# Side-chain preferences of an antibody Fv against a transposase zinc-binding domain-containing protein

The surface covered by the binder consists of several strands, an adjoining helix and nearby loops. It is rich in arginine, with aromatic and aliphatic side chains lying between the charges. The target is a transposase zinc-binding domain-containing protein from Pirellulaceae, possibly a single domain of it, and the binder is an antibody Fv. All structures here are modeled, and every effect on binding is computed from them rather than measured.

Target sequence: MNVPTASLAAASDAMQQLNQQLNHLQRSIRQAIEAYLHSMVGQSFGTVAENQQFVRSVQALLESHGLRVRCPECGHPAILRCSRSRGSVGGVFVFDHYIQGRRTFHGGGSTLPKVSVIAKPARRSASAAS

Starting Fv: VH: QVQLQESGPGLVKPSETLSLTCTVSGFNLSGYYWHWVRQAPGKGLEWLGVIDSDGETWYNTPFTSRLTISVDTSKNQFSLKLSSVTAADTAVYYCARDDFGGFDHWGQGTLVTVSS VL: EIVLTQSPDFQSVTPKEKVTITCRASQSVESELHWYQQKPDQSPKLLIKHATTLESGIPSRFSGSGSGTDFTLTINSLEAEDAATYYCQQSYLFPFTFGQGTKLEIK

This is the structural model for those sequences.
Amino acid sequence: MNVPTASLAAASDAMQQLNQQLNHLQRSIRQAIEAYLHSMVGQSFGTVAENQQFVRSVQALLESHGLRVRCPECGHPAILRCSRSRGSVGGVFVFDHYIQGRRTFHGGGSTLPKVSVIAKPARRSASAAS
Amino acid sequence: QVQLQESGPGLVKPSETLSLTCTVSGFNLSGYYWHWVRQAPGKGLEWLGVIDSDGETWYNTPFTSRLTISVDTSKNQFSLKLSSVTAADTAVYYCARDDFGGFDHWGQGTLVTVSS
Amino acid sequence: EIVLTQSPDFQSVTPKEKVTITCRASQSVESELHWYQQKPDQSPKLLIKHATTLESGIPSRFSGSGSGTDFTLTINSLEAEDAATYYCQQSYLFPFTFGQGTKLEIK
């Protein structure tokens, strides 16, 4: 009777457990980012420039973790931006995206909106994220 | 201060691929859309396409089969490849930043000549 | 695609006079219409965004008006340095398009 070698089944089980741990960490990262963003709901830093800097930093943070903003009005991935607006010193917060070839802006509140984040979708022809 | 700079070969042979890179300094690519525009000598401006920092693209209709725009966020760069070029592709090529649809920052432009 | 037609193609103008350039879109672009100035051997420079908003650092003699399909760029008291080619551009629908250009010269 041959002495068993280290089995493929045992190696596969260890890999499944590693994958479960990685998925848990990914969910924890997403949840931490969403909790931070939820704590900022209703804020404005008082000027368009400061609000633009903040949302640009949010977009850079999301990109570094493979995440995108989900537009609450249509569900499409979007860029959260701040635009100048008459009647608002700090501008307005918008979800900037393209829908069927049309440049589309949703939102428009004067303070930071509630946002959810989604994993970056796989793209067949897009550049690899770095 | 935001600066865009085009770079690449100024001379390309017919049927080959034109390749350009736009290097962005003083500003992170995230949160904006990035465009390529060209201008043939003595002619008007022609929009080629756009990319965001996640790599989503849209191309002008005549170029959909020949044009590839790509982004490298680690180098803060985006690039253009135009295949199967002819003399009609001789132009100054500009990269530009999109701020809500208006192009508020442009590179200095680079002339690319297609000649045998 | 949306065609932008500028008028006139060319205009020779005396300094201090008012200059009006029009841009007509083949379909409504709402207010998603922008104006650029381009001097010889230079990159285009954004003047007016979203039909009416003057870009920071642009002299107040420049103004924009219109919405939908009919847009106007006005230079209220022409200066010598305003000799350039002017373009309109729409950002309403892909593909983005430019007008054919209006060249201004000084008499």
């Amino acid at each position: 009777m041959n002495v068993p070698t280290a089995s493929l089944a045992a190696a596969s089980d260890a890999m499944q457990q590693l994958n479960q741990q990685l998925n848990h960490l990914q969910r924890s990262i997403r949840q931490a980012i969403e909790a931070y963003l939820h704590s900022m709901v209703g804020q404005s830093f008082g000027t368009v420039a400061e609000n633009q800097q903040f949302v640009r930093s949010v977009q850079a943070l999301l990109e570094s973790h493979g995440l995108r903003v989900r537009c609450p009005e249509c569900g499409h991935p979007a860029i959260l931006r701040c635009s100048r607006s008459r009647g608002s010193v700090g501008g307005v917060f918008v979800f900037d995206h393209y829908i069927q070839g049309r440049r589309t802006f949703h939102g428009g509140g004067s303070t930071l909106p509630k946002v959810s984040v989604i994993a970056k979708p796989a793209r067949r022809s897009a550049s690899a994220a770095s | 201060q935001v600066q865009l700079q085009e770079s690449g070969p100024g001379l390309v042979k017919p049927s080959e691929t034109l390749s350009l890179t736009c290097t962005v300094s003083g500003f992170n690519l995230s949160g904006y859309y990035w465009h390529w525009v060209r201008q043939a000598p003595g002619k008007g401006l022609e929009w080629l396409g756009v990319i965001d920092s996640d790599g989503e693209t849209w191309y002008n209709t005549p170029f959909t089969s020949r044009l590839t725009i790509s982004v490298d966020t680690s180098k803060n760069q985006f690039s253009l490849k135009l295949s199967s070029v002819t003399a009609a592709d001789t132009a100054v090529y500009y990269c530009a930043r999109d701020d809500f649809g208006g192009f508020d920052h442009w590179g200095q432009g680079t002339l690319v000549t297609v000649s045998s | 695609e949306i065609v932008l037609t500028q008028s006139p193609d060319f205009q020779s103008v005396t300094p201090k006079e008012k200059v009006t350039i029009t841009c007509r879109a083949s379909q409504s672009v709402e207010s998603e219409l922008h104006w650029y100035q381009q001097k010889p051997d230079q990159s285009p420079k954004l003047l007016i965004k979203h039909a009416t908003t003057l870009e920071s650092g642009i002299p107040s003699r420049f103004s924009g008006s219109g919405s939908g399909t009919d847009f106007t760029l006005t230079i209220n008291s022409l200066e010598a340095e305003d000799a350039a080619t002017y373009y309109c551009q729409q950002s309403y629908l892909f593909p983005f398009t430019f007008g054919q250009g209006t060249k201004l010269e000084i008499k």

Binder residues carry the prefix H: for the heavy chain or L: for the light chain, and target residues have no prefix. Numbering is sequential along each chain and follows no antibody scheme. Each mutant is compared with its parent, the best design up to that point.

## The heavy chain over the target strands

H:F100Y adds a hydroxyl to H:Phe100 in CDR-H3, whose ring rests against target Arg81, Ser83, Val94 and Phe105. Predicted binding is weaker, and the phenylalanine stays. The mutant cannot be placed reliably on the target, but a plausible explanation is that this partly nonpolar site has no room or hydrogen-bond partner for the hydroxyl.

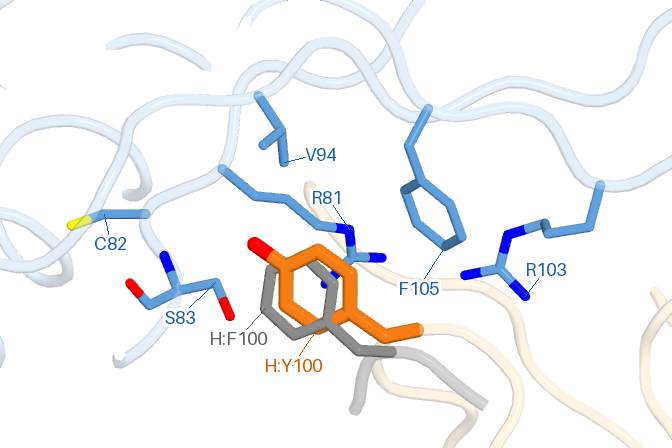
H:F100Y is shown with target Arg81, Ser83, Val94 and Phe105, with the old side chain in gray, the new one in orange and target residues in blue. Dashes in these pictures mark polar contacts in a single prediction; the description keeps to bonds found in a majority of the models.

In the same loop, H:D98S replaces an aspartate that forms a salt bridge with target Arg103. The mutant ranks worse than the parent, and its binding geometry is uncertain. Serine is short and neutral, so the loss probably reflects leaving the arginine without its countercharge.

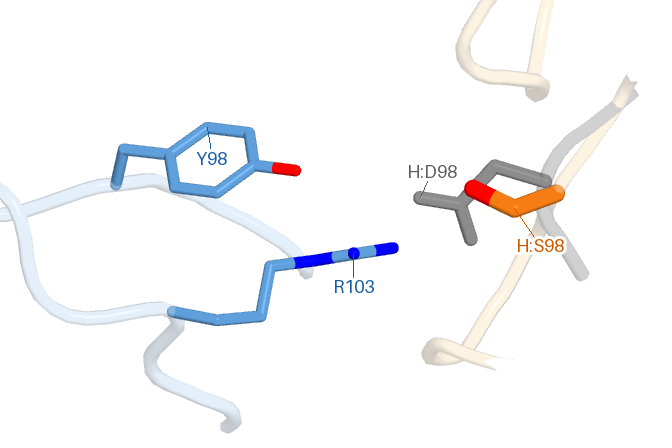
H:D98S is laid onto the parent's pose beside target Tyr98 and Arg103.

H:Y33E puts an acid in CDR-H1, where H:Tyr33 lies against target Ile79, Tyr98 and Arg103. This mutant underperforms in silico and yields no dependable model of the complex. Although glutamate could in principle pair with Arg103, it probably cannot replace the broad packing surface of the ring.

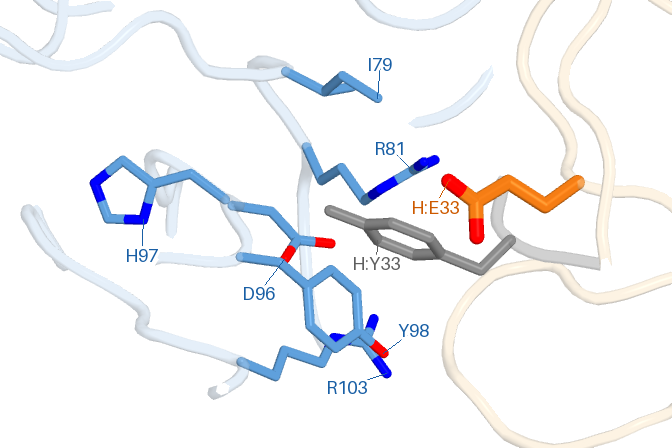
The H:Y33E site is shown among target residues including Ile79, Tyr98 and Arg103.

## CDR-L3 and the rim of the interface

L:S91N enlarges a CDR-L3 serine that only grazes target Arg103. The result is a poorer predicted binder whose placement is unresolved. Since the serine contributes little direct contact, the larger amide may be crowding either the arginine or the neighboring binder loops.

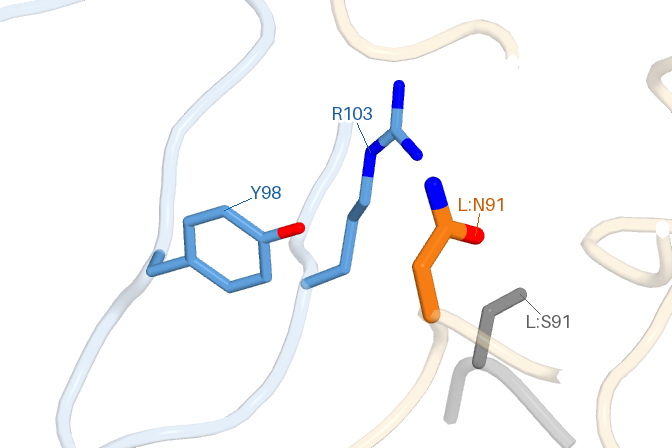
L:S91N appears alongside target Tyr98 and Arg103.

Further along the loop, L:L93Q exchanges a leucine that leans on target Arg102 for a polar side chain. The ranking is essentially unchanged, and the parent is retained. The glutamine makes only glancing contact with Gly101 and Arg102, which suggests that the leucine's packing is worth little.

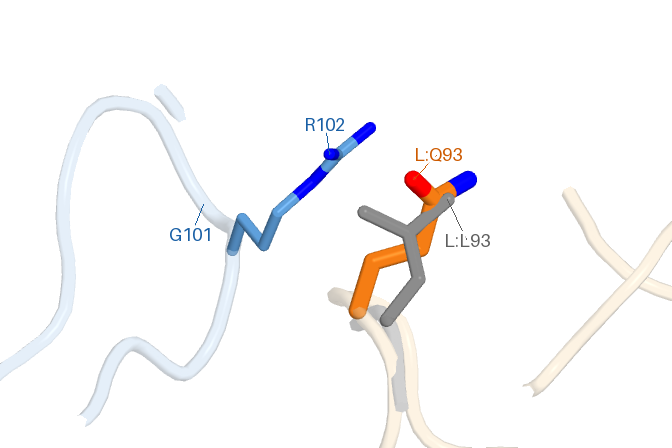
L:L93Q is drawn with target Gly101 and Arg102.

H:G55A adds a methyl group to a CDR-H2 glycine in marginal contact with target Arg123. Predicted binding stays about level, so the substitution is not carried forward. The alanine has no persistent target contact and seems to be tolerated without contributing.

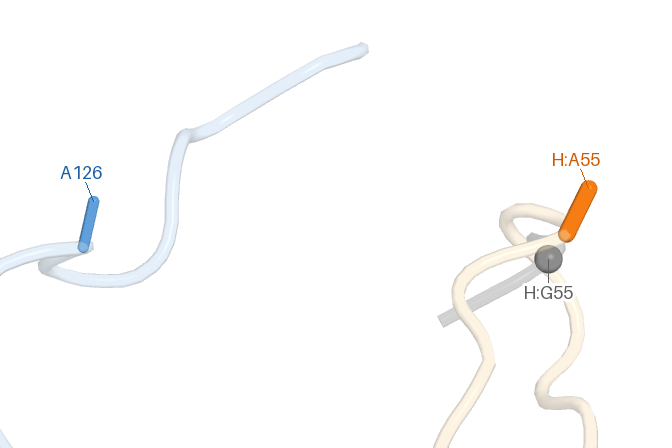
The view of H:G55A includes target Ala126.

H:W58G removes the whole side chain of a CDR-H2 tryptophan that just brushes target Gly101. The mutant ranks worse, and no reliable bound arrangement emerges. So slight a contact does not explain the loss. The indole may instead support the surrounding binder loops, or glycine may leave the backbone too flexible.

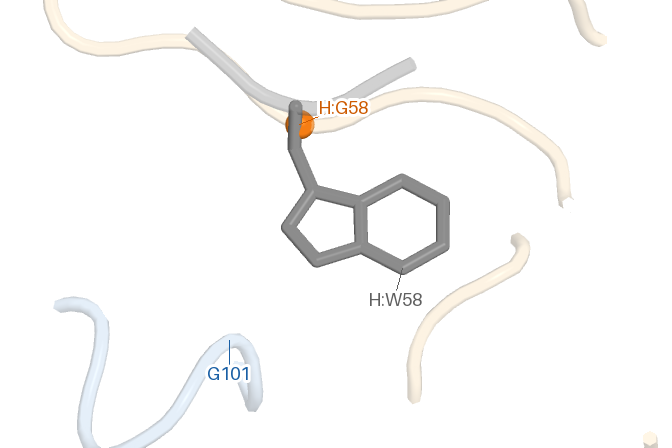
H:W58G is shown near target Gly101.

In CDR-H1, H:F27L replaces a ring that sits against Arg56 of the target helix. Mutant and parent perform comparably in silico, and the phenylalanine is kept. The leucine makes no lasting target contact, while H:Ser30 loses its contact with Ala60 and trades its hydrogen bond to Glu63 for simple packing. This edge of the interface appears able to rearrange at little cost.

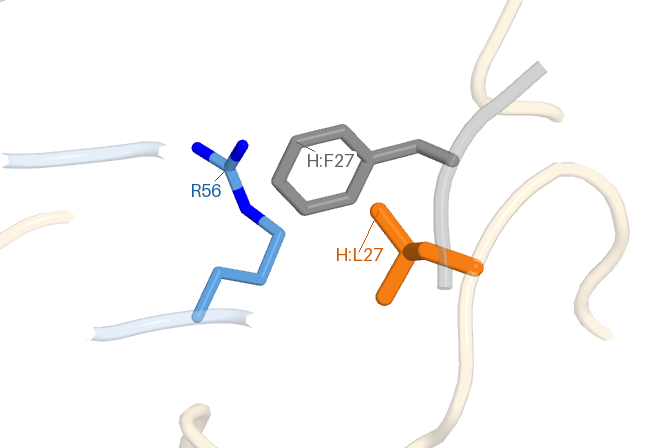
H:F27L is pictured with target Arg56.

## The target helix at Glu63

H:S53K introduces a long, positive side chain at a CDR-H2 serine that lightly touches target Glu63. Despite the prospect of a salt bridge, predicted binding is weaker. The modeled complex is too uncertain to assign contacts, but lysine may be too large here or may be repelled by nearby Arg68.

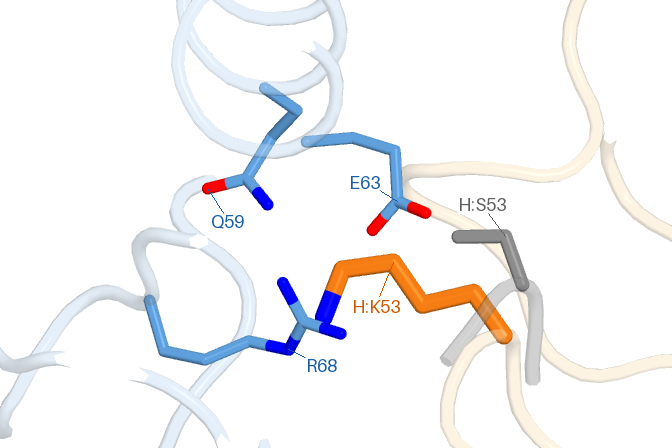
H:S53K is shown with target Gln59, Glu63 and Arg68.

H:S53D places the opposite charge on the same serine beside Glu63. It also underperforms in silico, again without a well-defined binding mode. Repulsion from Glu63 is plausible, although the two mutants together suggest more simply that the position suits a small, neutral residue. The starting design remains the parent.

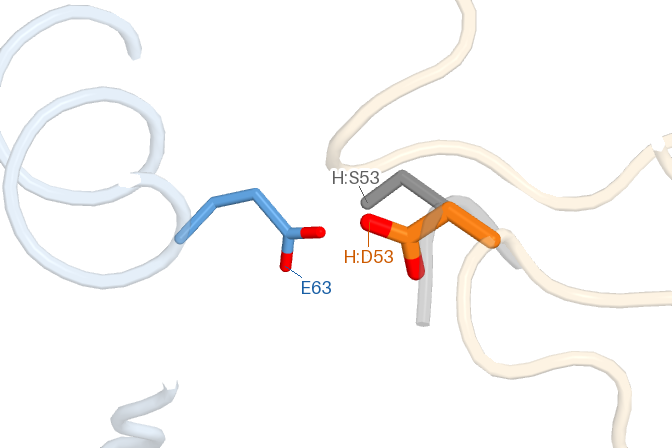
H:S53D appears next to target Glu63.

## The surface around Arg103 and Phe105

L:E32L puts a hydrophobic residue in place of a CDR-L1 glutamate that has no consistent contact with the target. Predicted binding is stronger, and this mutant becomes the parent. L:Leu32 packs against target Phe105, a ring also contacted by H:Phe100. The gain probably comes from extending this nonpolar cluster and from removing a carboxylate at its edge.

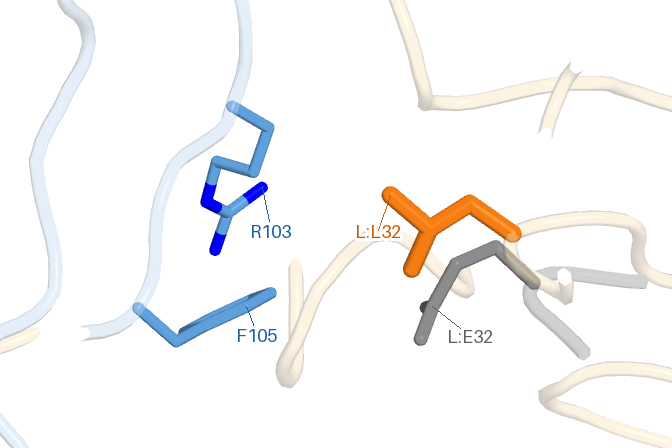
L:E32L is drawn beside target Arg103 and Phe105.

On this background, H:Y33I substitutes a branched aliphatic side chain for the tyrosine that contacts Ile79, Tyr98 and Arg103. The mutant ranks far worse and has no trustworthy bound structure. Because neither isoleucine nor glutamate can stand in for tyrosine, the site likely depends on the reach and flat shape of the ring, and perhaps on its hydroxyl.

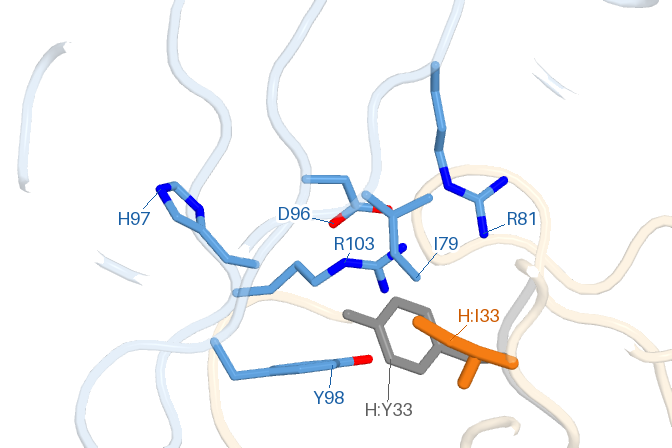
H:Y33I is shown with surrounding target residues, including Ile79, Asp96, Tyr98 and Arg103.

L:S91G strips the side chain from the serine at the fringe of target Arg103. It outperforms the parent in silico and is carried forward with L:E32L. The glycine still makes only slight contact with Arg103, but L:His50 now packs against Phe105. Taken with the asparagine result, this suggests that less bulk or more backbone freedom helps the light chain settle against the target.

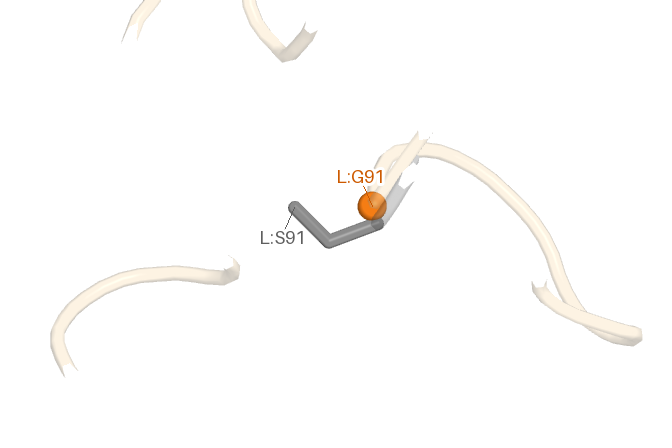
L:S91G is shown with no target residue close enough to be drawn.

## CDR-H2 and the flanks of the interface

H:D54L replaces a CDR-H2 aspartate that lies against target Arg68 and Lys120, with a salt bridge to the former and a backbone hydrogen bond to the latter. In the starting design, it also sits close to the like charge of Glu63. The mutant is a far better predicted binder and becomes the parent.

The leucine gives up those polar bonds and packs against Glu63, Arg68 and Lys120. Elsewhere, H:Asp52 regains a salt bridge with Arg68 seen in the starting design, and the contact between L:His50 and Phe105 disappears. Leucine probably fits the aliphatic stems of these charged side chains while relieving repulsion from Glu63.

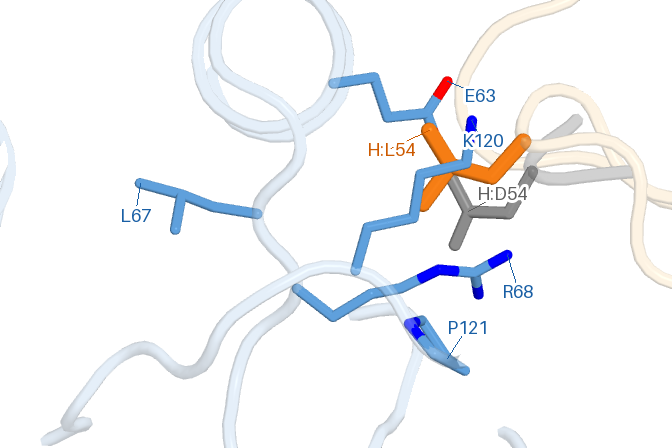
H:D54L is shown among target Glu63, Leu67, Arg68, Lys120 and Pro121.

H:L54H then sets a polar ring where leucine meets Glu63, Arg68 and Lys120. Predicted binding weakens, so leucine is retained. Histidine touches the same residues, H:Glu56 gains a salt bridge with Arg68, and H:Thr73 gains packing and a hydrogen bond with Glu63. However, the H:Gly31 backbone and H:Ser53 lose their hydrogen bonds to Glu63. The ring may disturb an arrangement around this glutamate that matters more than the added contacts.

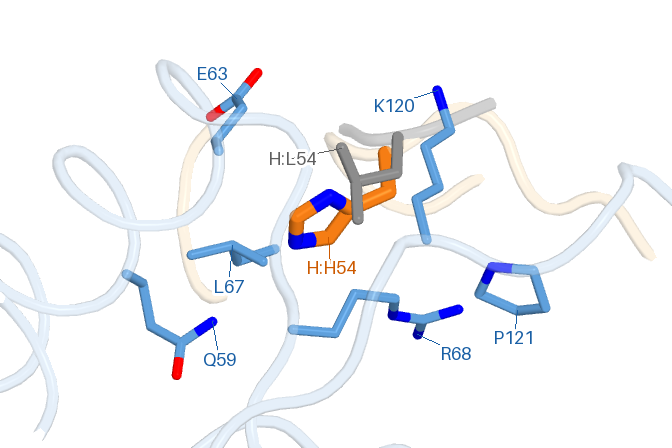
H:L54H is pictured with target residues including Gln59, Glu63, Arg68 and Lys120.

In CDR-L3, L:Y92L changes a tyrosine that rests on target Arg102 and shares a backbone-to-backbone hydrogen bond with Arg103. The mutant ranks about the same and is not adopted. Leucine preserves both interactions, and L:Glu30 gains a salt bridge with Arg102. The aromatic ring seems dispensable, perhaps because the hydrogen bond uses only main-chain atoms.

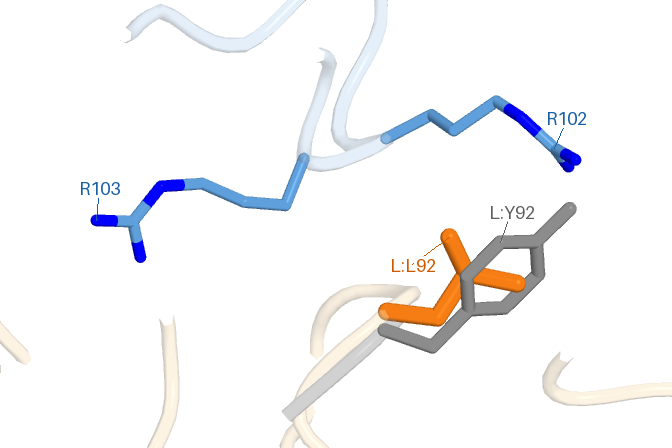
L:Y92L appears with target Arg102 and Arg103.

H:G31D adds an acidic side chain to the CDR-H1 glycine whose backbone bonds to Glu63 in the parent. Predicted binding is far weaker, and the glycine stays. The aspartate packs against Arg56, but neither it nor H:Ser53 retains a hydrogen bond to Glu63. H:Ser30 also loses contact with Ala60, as does H:Tyr32 with Arg56. A new hydrogen bond from H:Tyr33 to the Asp96 backbone and packing of H:Thr73 against Glu63 do not compensate. Added bulk and negative charge near Glu63 likely shift the loop's seating on the helix.

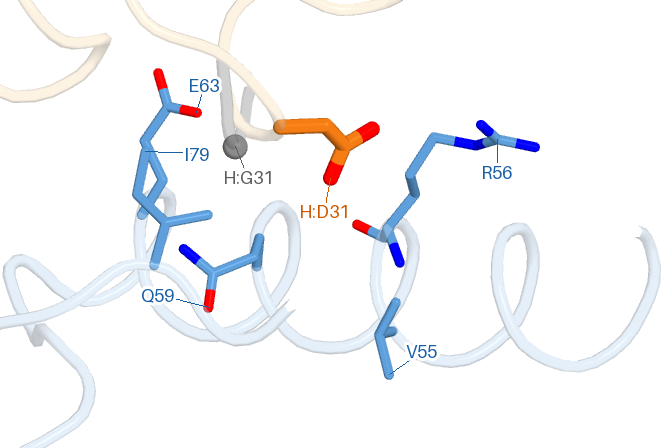
H:G31D is shown with target Val55, Arg56, Gln59, Glu63 and Ile79.

## The interface as a whole

The best design of the series combines H:D54L with L:E32L/S91G. It ranks far better than the starting Fv, and its interface is modeled with confidence.

Final Fv: VH: QVQLQESGPGLVKPSETLSLTCTVSGFNLSGYYWHWVRQAPGKGLEWLGVIDSLGETWYNTPFTSRLTISVDTSKNQFSLKLSSVTAADTAVYYCARDDFGGFDHWGQGTLVTVSS VL: EIVLTQSPDFQSVTPKEKVTITCRASQSVESLLHWYQQKPDQSPKLLIKHATTLESGIPSRFSGSGSGTDFTLTINSLEAEDAATYYCQQGYLFPFTFGQGTKLEIK

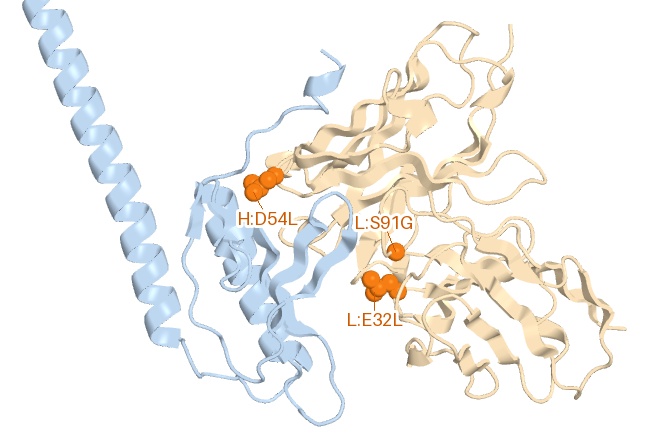
The final complex is shown with the target in pale blue, the binder in pale orange and the side chains that differ from the start as orange spheres.

Against this target, the predictions favor an aromatic core over the strands, with H:Tyr33 on Ile79, Tyr98 and Arg103, and H:Phe100 on Arg81, Ser83, Val94 and Phe105. They also favor an acid at H:98 to pair with Arg103, and leucine both at L:32 beside Phe105 and at H:54 among Glu63, Arg68 and Lys120. The preference at H:54 shows that a charged patch can suit a nonpolar partner, even at the cost of a salt bridge.

Small, neutral residues rank best at H:31 and H:53, which hydrogen-bond to Glu63, and at L:91. H:Trp58 is worth keeping despite its minimal target contact, whereas H:27, H:55, L:92 and L:93 tolerate the substitutions tested. The predictions argue against charged side chains close to Glu63, extra bulk at L:91, a hydroxyl on H:Phe100 and loss of the ring at H:Tyr33.